A tryptophan, set between a tyrosine and an arginine in a loop, was the most distinctive residue of the site on the target, a bacterial rhodanese-like protein. The loop continued through glycines and serines, and neighbouring helices presented nonpolar side chains among charged ones. Variants of a 63-residue minibinder were ranked against this surface. All structures and binding effects described here were predicted by computation, and none was measured in a laboratory.

Target sequence: MRTTNFSDFTLSGSQNEIIDVRSENEFAEDHIPGAINLPVLNNQERKKVGTIYKQVSPFEAKKIGASLIFNNISQQINQHFINKDPCYSPLIYYWRGGQSSQSLGFILDQIGWAVTVLKGGYKSYRYE

Starting binder sequence: MEEEYDKVQRLADAGQYEEAEKEAERVMPKYIDRKEDKDISKQFHDLIELYIRILVMKAARNQ

Here is the predicted structure of the unmutated complex.
């Protein structure tokens, strides 16, 4: 799994699909032009996991949160990625980019696609 | 707040998932949604999501 900063991405002239894995609220506020939104956890799921963390336990929050993330990745593969050919090379970003914390990017990379993660995430893009 | 999130993210980016997990657990009480500031509430949910993503990556890690 590779990283790029936004400057290098724009200089390359590459216009591969840009995937925003932030919540739909964050996407609606502002996003990289042309990006599509495939949330790792949607607004309701973030609230659910946060409530469980506060009211039940960190363990239960981890259990439910992990289940939700894996389910969402499975649905996204079946609904969006299933027909992509081997040449598909998406740019994926979160709020703050880090290839090691990109659960969707990791799975797509393991399948065999050339996944690129935006270095510094949307925060870096927003302030550069 | 931003600095604390960034530290967790940097540890995870370095592949230090166990350290990132411990740091997230240390700082999350500071961000619990019962705080009055809307920005703190958002930061709590961002940190929870990062925490879960770290655990998913730790579980999926290959040697």
């Amino acid at each position: 799994m590779r990283t790029t900063n936004f400057s290098d991405f724009t200089l390359s002239g590459s216009q591969n699909e840009i995937i925003d894995v932030r919540s739909e609220n964050e996407f609606a506020e502002d996003h990289i032009p042309g990006a599509i939104n495939l949330p790792v956890l949607n607004n309701q799921e973030r609230k659910k996991v946060g409530t469980i963390y506060k009211q039940v336990s960190p363990f239960e929050a981890k259990k439910i949160g992990a289940s939700l993330i894996f389910n969402n990745i499975s649905q996204q593969i079946n609904q969006h990625f299933i027909n992509k050919d081997p040449c598909y090379s998406p740019l994926i970003y979160y709020w703050r980019g880090g290839q090691s914390s990109q659960s969707l990017g990791f799975i797509l990379d393991q399948i065999g696609w050339a996944v690129t993660v935006l270095k510094g995430g949307y925060k870096s893009y927003r302030y550069e | 707040m931003e600095e604390e999130y960034d530290k967790v993210q940097r540890l995870a980016d370095a592949g230090q998932y166990e350290e990132a997990e411990k740091e997230a657990e240390r700082v999350m009480p500071k961000y619990i949604d019962r705080k009055e500031d809307k920005d703190i509430s958002k930061q709590f949910h961002d940190l929870i999501e990062l925490y879960i993503r770290i655990l998913v990556m730790k579980a999926a890690r290959n040697q």

The starting binder made most of its contacts through helix 3, while helix 1 lay along the target loop that followed Trp95. Each candidate carried one or more swaps and was compared with its parent, the best design so far, here called the template.

## Candidate 1: position 48

Swapping Ile48 to Phe, in helix 3, likely favored complex formation. The isoleucine had rested against target Val49 and Tyr53, whereas the phenylalanine kept Val49 and reached Ala61 and Gly65. Such small residues leave room on a helix surface, which the larger ring probably filled. The salt bridge from binder Glu2 to target Lys123 was lost, but this candidate became the template.

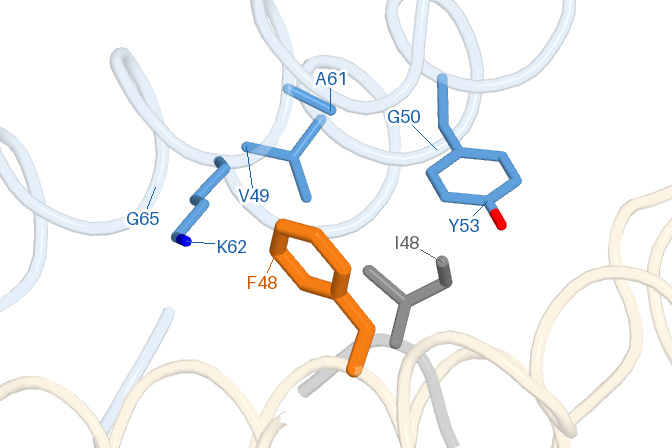
Ile48 to Phe, with the old side chain in gray, the new one in orange, and target residues including Val49, Tyr53, Ala61 and Gly65 in blue. Throughout, dashed lines are the polar contacts of just the one model drawn; the discussion ignores those that don't recur across predictions.

## Candidate 2: positions 9, 42 and 44

According to the prediction, Gln9 to Ser, Lys42 to Tyr and Phe44 to Thr together made the binder worse at holding the target. In the template, Gln9 in helix 1 hydrogen-bonded to target Ser101, while in helix 3 Lys42 paired with target Glu26 and Phe44 lay against target Tyr53. The variant could not be placed reliably on the target, so its contacts and the responsible swap remained unknown. It was set aside.

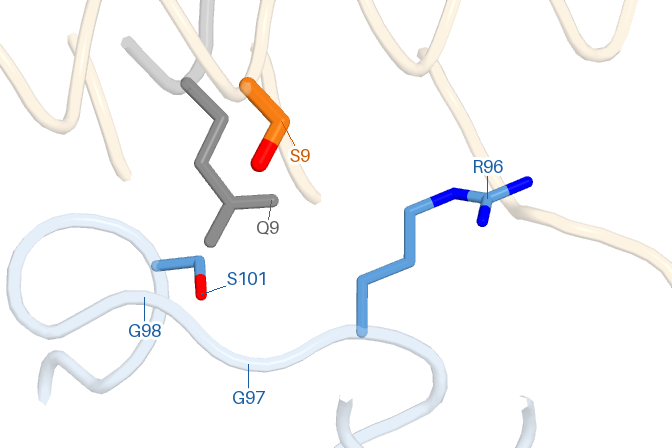
Gln9 to Ser, with target Arg96, Gly97, Gly98 and Ser101.

## Candidate 3: position 46

The Asp46 to His variant was predicted to engage the target more strongly than the template did. The aspartate, in helix 3, had placed a negative charge close to target Glu26. Histidine instead hydrogen-bonded to that glutamate and lay against target Trp95, plausibly turning a repulsion into an attraction. His46 was carried forward.

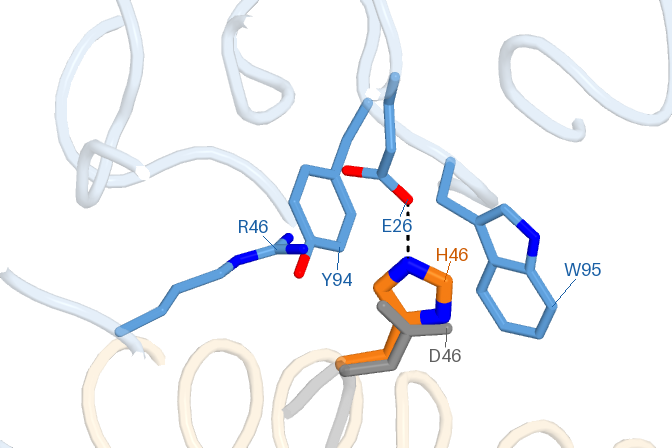
Asp46 to His, with target Glu26, Arg46, Tyr94 and Trp95.

## Candidate 4: positions 44, 45 and 53

For Phe44 to Trp, His45 to Phe and Arg53 to Leu, all in helix 3, the computed change in binding was negligible. Trp44 added a contact with target Val49, and Phe45 one with target Gly50. Leu53 gave up the arginine's hydrogen bond to the backbone of target Ser101 but extended to target Phe106. Added packing may have balanced lost polar contacts, and the template was kept.

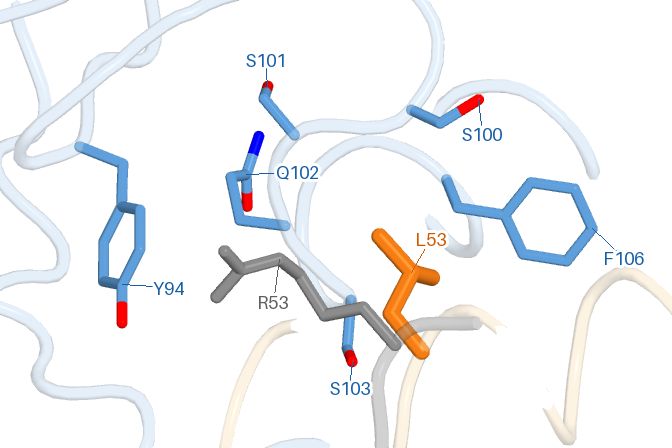
Arg53 to Leu, with target Tyr94, Ser100 through Ser103, and Phe106.

## Candidate 5: position 44

On its own, Phe44 to Trp likely left complex formation unaffected. Both rings leaned on target Tyr53. The larger indole also reached target Gly50, but binder Ile32 lost its contact with that glycine, so one contact may simply have replaced another. The swap was not adopted here.

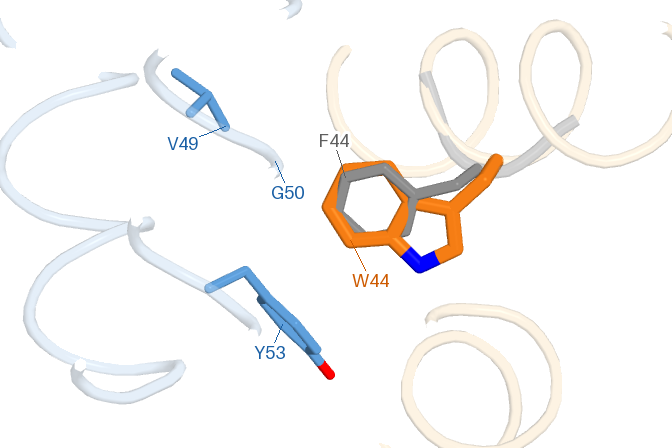
Phe44 to Trp, with target Val49, Gly50 and Tyr53.

## Candidate 6: position 42

In the prediction, Lys42 to Asp made the binder no better or worse at holding the target. A salt bridge with target Glu29 gave way to a like charge near target Glu26. The tolerance of this reversal suggested that these charges mattered little, perhaps because water screened them. The template stayed as it was.

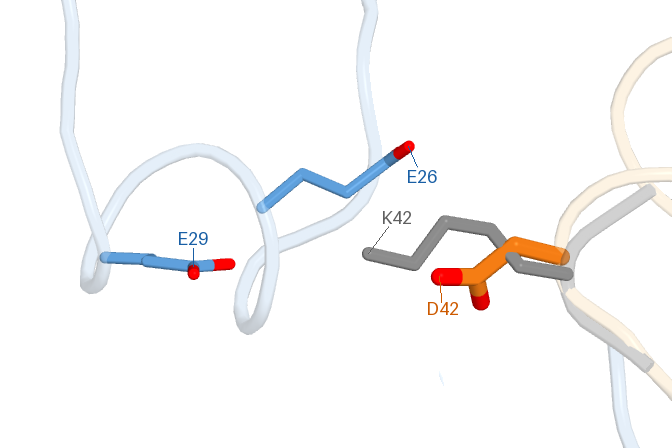
Lys42 to Asp, with target Glu26 and Glu29.

## Candidate 7: positions 35, 42 and 44

The variant combining Lys35 to Glu, Lys42 to Asp and Phe44 to Trp engaged the target more strongly in the model than the template did. In the binder loop before helix 3, Lys35 had approached the like charge of target Lys54, with which Glu35 now formed a salt bridge. Asp42 again sat near target Glu26, and Trp44 spread across target Val49, Gly50 and Tyr53. Since those two swaps had each been neutral, Glu35 may have contributed, although a joint effect could not be excluded. All three entered the template.

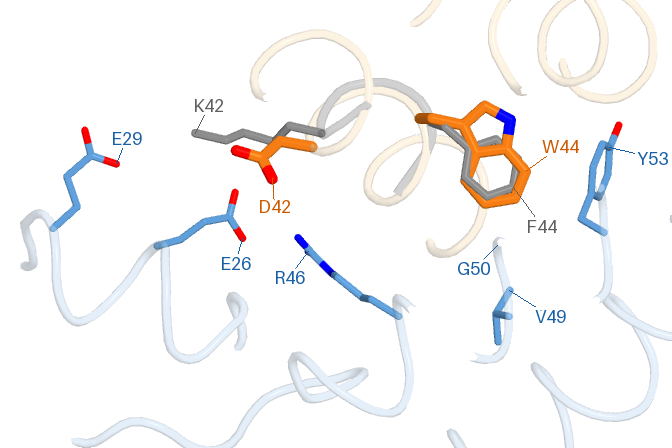
Phe44 to Trp and Lys42 to Asp, with target Glu26, Glu29, Val49, Gly50 and Tyr53.

## Candidate 8: positions 2, 46 and 48

For Glu2 to Trp, His46 to Asp and Phe48 to Glu, the predicted change in binding was a large decrease. Trp2, at the start of helix 1, could not keep the salt bridge to target Lys123. Asp46 paired with target Arg46 but restored the like charge beside target Glu26. Glu48 hydrogen-bonded to the backbone of target Gly50 while abandoning target Leu41, Ala61, Lys62 and Gly65. Replacing a well-packed ring with a carboxylate was probably costly, though its share was not isolated. None of the swaps was kept.

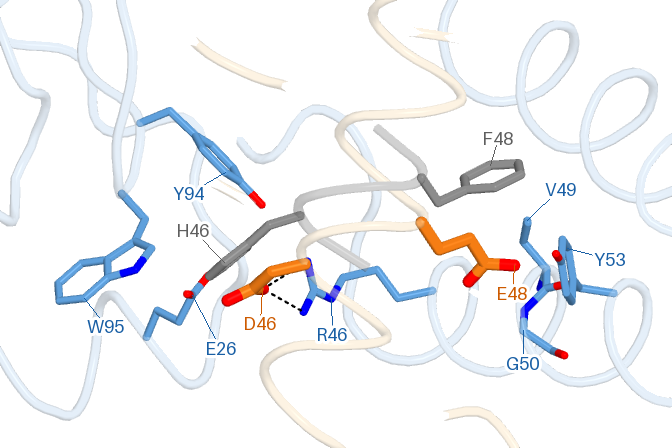
Phe48 to Glu and His46 to Asp, with target Glu26, Arg46, Val49, Gly50 and Trp95.

## Candidate 9: position 49

Glu49 to Leu likely disfavored complex formation. From the middle of helix 3, the glutamate had formed a salt bridge with target Arg46 and a hydrogen bond with target Tyr94. Leucine fitted against target Leu41, Ile69 and Tyr94 but could make neither polar interaction, and its nonpolar contacts apparently did not compensate. Glu49 was retained.

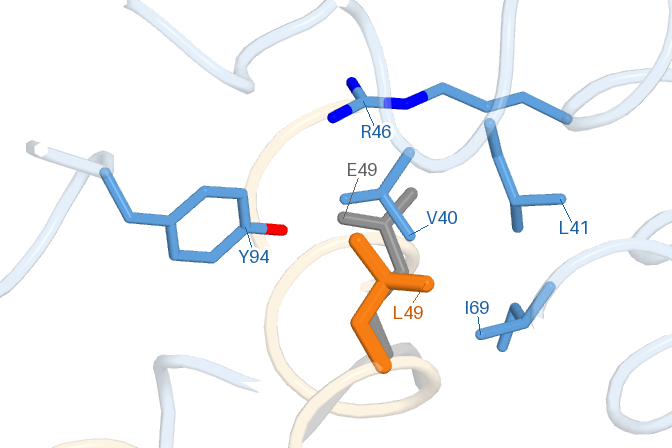
Glu49 to Leu, with target Val40, Leu41, Arg46, Ile69 and Tyr94.

## Candidate 10: positions 28, 35 and 42

According to the prediction, Met28 to Ser, Glu35 to Trp and Asp42 to Glu made the binder far worse at holding the target. Ser28, in helix 2, still met target Tyr53, though with a much smaller side chain, and Glu42 found no lasting partner. Trp35 lay against target Gly50 and Lys54 in place of the former salt bridge, and binder Asp33 also lost its bridge to Lys54. Losing both pairings may have mattered, but no single swap could be blamed. The template was unchanged.

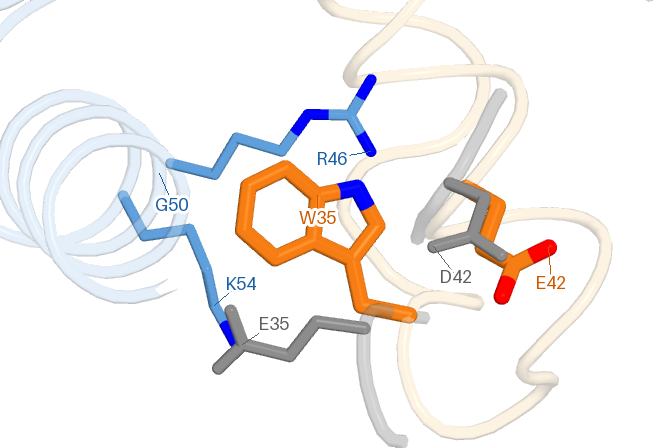
Glu35 to Trp and Asp42 to Glu, with target Arg46, Gly50 and Lys54.

## Candidate 11: position 52

The Ile52 to Leu variant was computed to engage the target less strongly than the template did. This helix 3 position still touched target Lys62 and Ile69, but shifted from Ala66 to Gly65, while binder Phe48 lost its own contact with that glycine. Leucine branches farther from the backbone than isoleucine and may have crowded the neighbouring ring. Ile52 stayed.

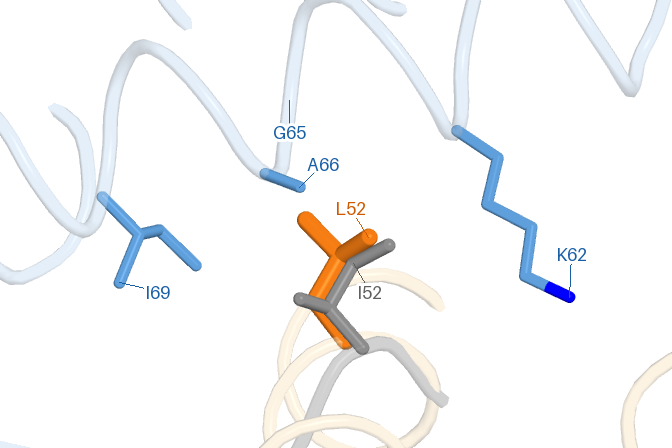
Ile52 to Leu, with target Lys62, Gly65, Ala66 and Ile69.

## Candidate 12: position 53

For Arg53 to Met, essentially no change in binding was predicted. Arginine had lain along target Ser100, Gln102 and Ser103, and methionine settled against Ser103 and Phe106. The position seemed to offer mainly packing, for which a positive charge was unnecessary. The template kept its arginine.

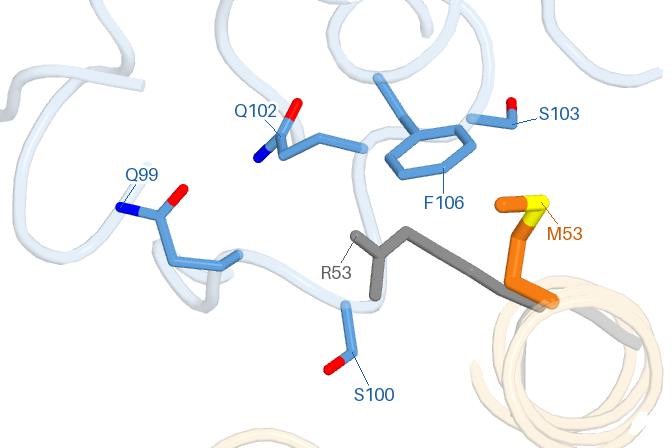
Arg53 to Met, with target Ser100, Gln102, Ser103 and Phe106.

## Candidate 13: position 13

Asp13 to Glu, in helix 1, likely had no appreciable effect on complex formation. The aspartate had touched target Gly98, whereas the longer glutamate hydrogen-bonded to the backbone of target Gln99. Such a bond may gain little if it merely replaces one with water. The swap was not carried forward.

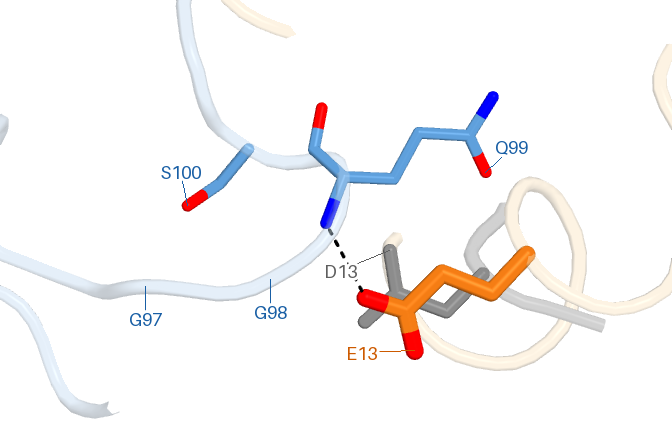
Asp13 to Glu, with target Gly97, Gly98, Gln99 and Ser100.

## Candidate 14: positions 2, 51 and 53

As modelled, Glu2 to Asp, Tyr51 to Ala and Arg53 to Lys left the binder no better or worse at holding the target. Asp2 kept the salt bridge to target Lys123 and added one to target Arg96. In helix 3, Ala51 lost the tyrosine's hydrogen bond and packing with target Lys62, while Lys53 gained a hydrogen bond to the backbone of target Gln102. These effects may have cancelled, or each may have been small. The template stood.

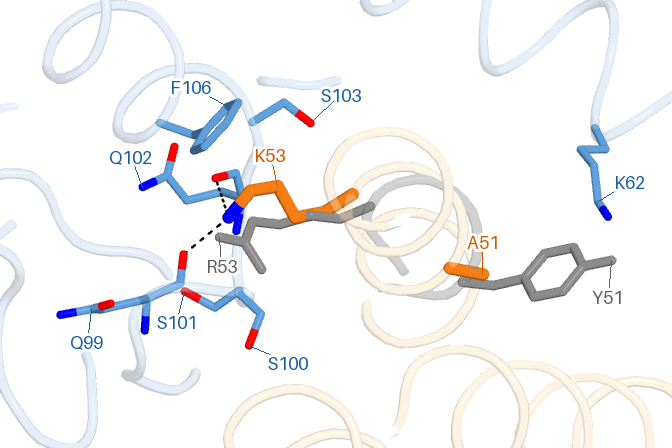
Arg53 to Lys and Tyr51 to Ala, with target Lys62, Gln99 through Ser103, and Phe106.

## Candidate 15: positions 9, 44 and 45

The variant with Gln9 to Tyr, Trp44 to Ser and His45 to Trp was predicted to engage the target far less strongly than the template did. Tyr9 traded a hydrogen bond to target Ser100 for contact with Gly97 and Gly98. Ser44 no longer covered target Val49, Gly50 and Tyr53, and Trp45 reached target Leu41 and Val49 but lost the hydrogen bond to the backbone of Arg46. Binder Met28 and Ile32 also lost packing, which suggested a wider disturbance around target Tyr53. The three swaps could not be separated, and all were dropped.

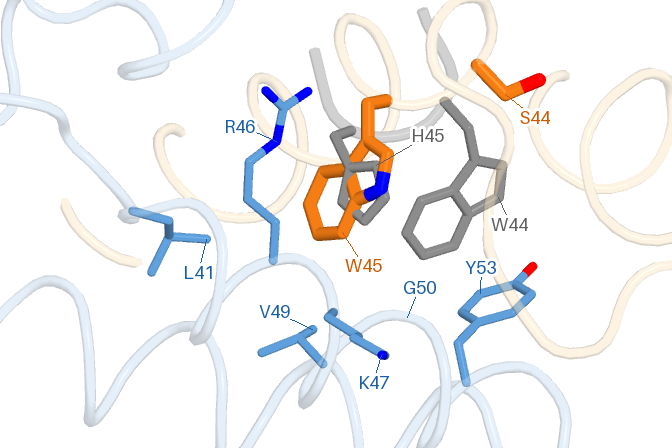
His45 to Trp and Trp44 to Ser, with target Leu41, Arg46, Val49, Gly50 and Tyr53.

## Candidate 16: position 2

The computed change in binding for Glu2 to Gln was close to none. The neutral amide lay against target Arg96, giving up the contact with target Trp95 and the salt bridge to Lys123. That bridge appeared dispensable, as is plausible so near a chain end. Glu2 remained in the template.

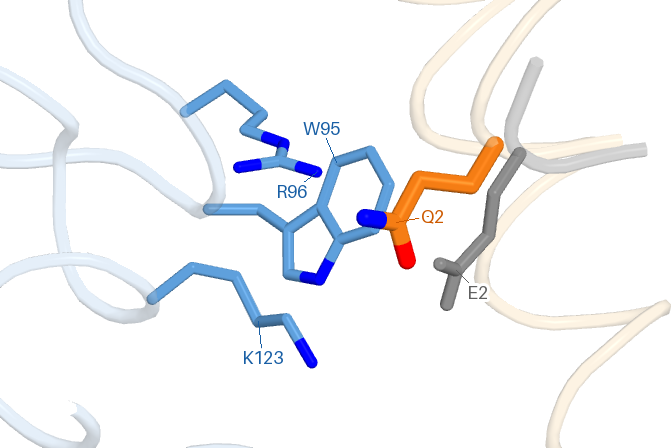
Glu2 to Gln, with target Trp95, Arg96 and Lys123.

## Candidate 17: positions 5, 13 and 35

Together, Tyr5 to Asp, Asp13 to Ser and Glu35 to Leu likely favored complex formation. In helix 1, Tyr5 had rested on target Trp95 and Arg96, and Asp13 on target Gly98; their replacements only grazed target Arg96 and Ser100, respectively. Leu35 lost the salt bridge to target Lys54 and just brushed Gly50. Binder Asp6 gained a bridge to target Lys123, but the mostly sparser contacts did not readily explain the result. This candidate became the template.

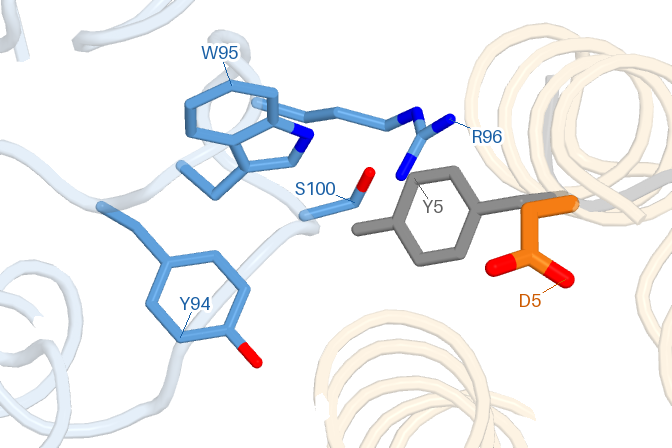
Tyr5 to Asp, with target Tyr94, Trp95, Arg96 and Ser100.

## Candidate 18: positions 6, 35 and 55

According to the prediction, Asp6 to His, Leu35 to Ala and Leu55 to Lys made the binder much worse at holding the target. His6, in helix 1, lost the salt bridges to target Arg96 and Lys123, and Ala35 lost the faint contact with target Gly50. In helix 3, Lys55 still lay against target Lys62 but now brought a like charge to it. Both charge changes seemed ill suited to these basic residues, although neither was tested alone. The candidate was set aside.

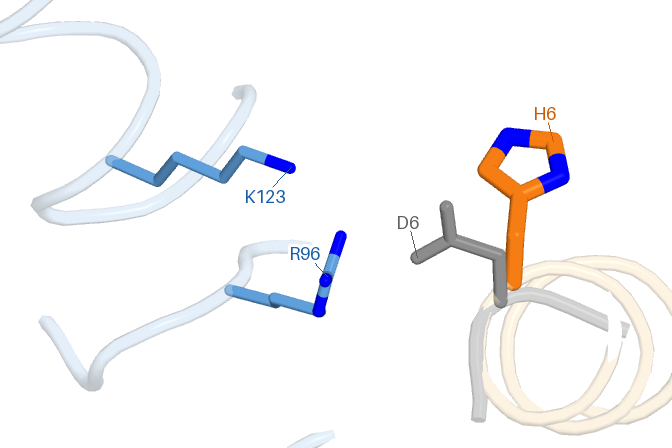
Asp6 to His, with target Arg96 and Lys123.

## Candidate 19: position 35

The Leu35 to His variant engaged the target far less strongly in the model than the template did. Leucine had scarcely reached target Gly50, and histidine scarcely reached target Lys54, so direct contacts did not account for so large a drop. Elsewhere, binder Met28 left target Tyr53, and binder Glu2 and Asp33 lost their salt bridges to target Lys123 and Lys54, possibly because the loop had shifted. Leu35 was retained.

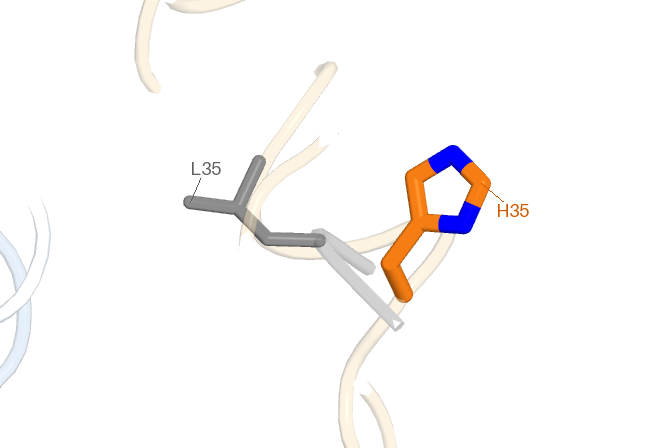
Leu35 to His, with the old binder laid onto the new pose and no target residue near enough to be drawn.

## The resulting design

Candidate 17 was the best design overall and was predicted to bind far better than the start. It differed from the starting binder in carrying Asp5, Ser13, Leu35, Asp42, Trp44, His46 and Phe48, and its interface was modelled with confidence.

Final binder sequence: MEEEDDKVQRLASAGQYEEAEKEAERVMPKYIDRLEDKDISDQWHHLFELYIRILVMKAARNQ

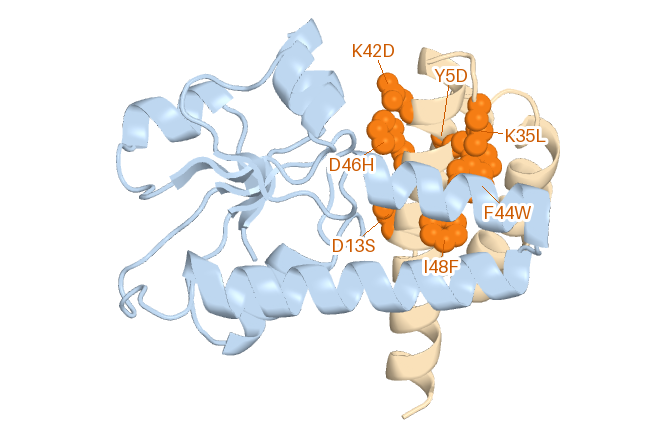
The whole final complex, with the target in pale blue, the binder in pale orange, and the side chains that differ from the start as orange spheres.

## What the predictions favored

Binder helix 3 carried the interface. The predictions favored an aromatic ring at position 48, against target Val49, Ala61 and Gly65, and isoleucine over leucine beside it at 52. They favored histidine over aspartate at 46, facing target Glu26 and Trp95, and glutamate at 49, bonded to target Arg46 and Tyr94. Either phenylalanine or tryptophan served at 44, against target Tyr53; small polar residues there appeared only in combinations that fared worse.

Around this core, binder Asp6 paired with target Arg96 and Lys123, and binder Asp33 with target Lys54, although neither was varied alone. Binder positions 2, 13, 42 and 53 tolerated the single swaps tried. Loop position 35 was sensitive despite its slight contact, and both glutamate and leucine there occurred in improved designs.

The predictions argued most directly against histidine at binder position 35 and leucine at 49 or 52. On the weaker evidence of combined swaps, they also discouraged placing a carboxylate at 48, removing the acid at 6, and setting a positive charge at 55 beside target Lys62.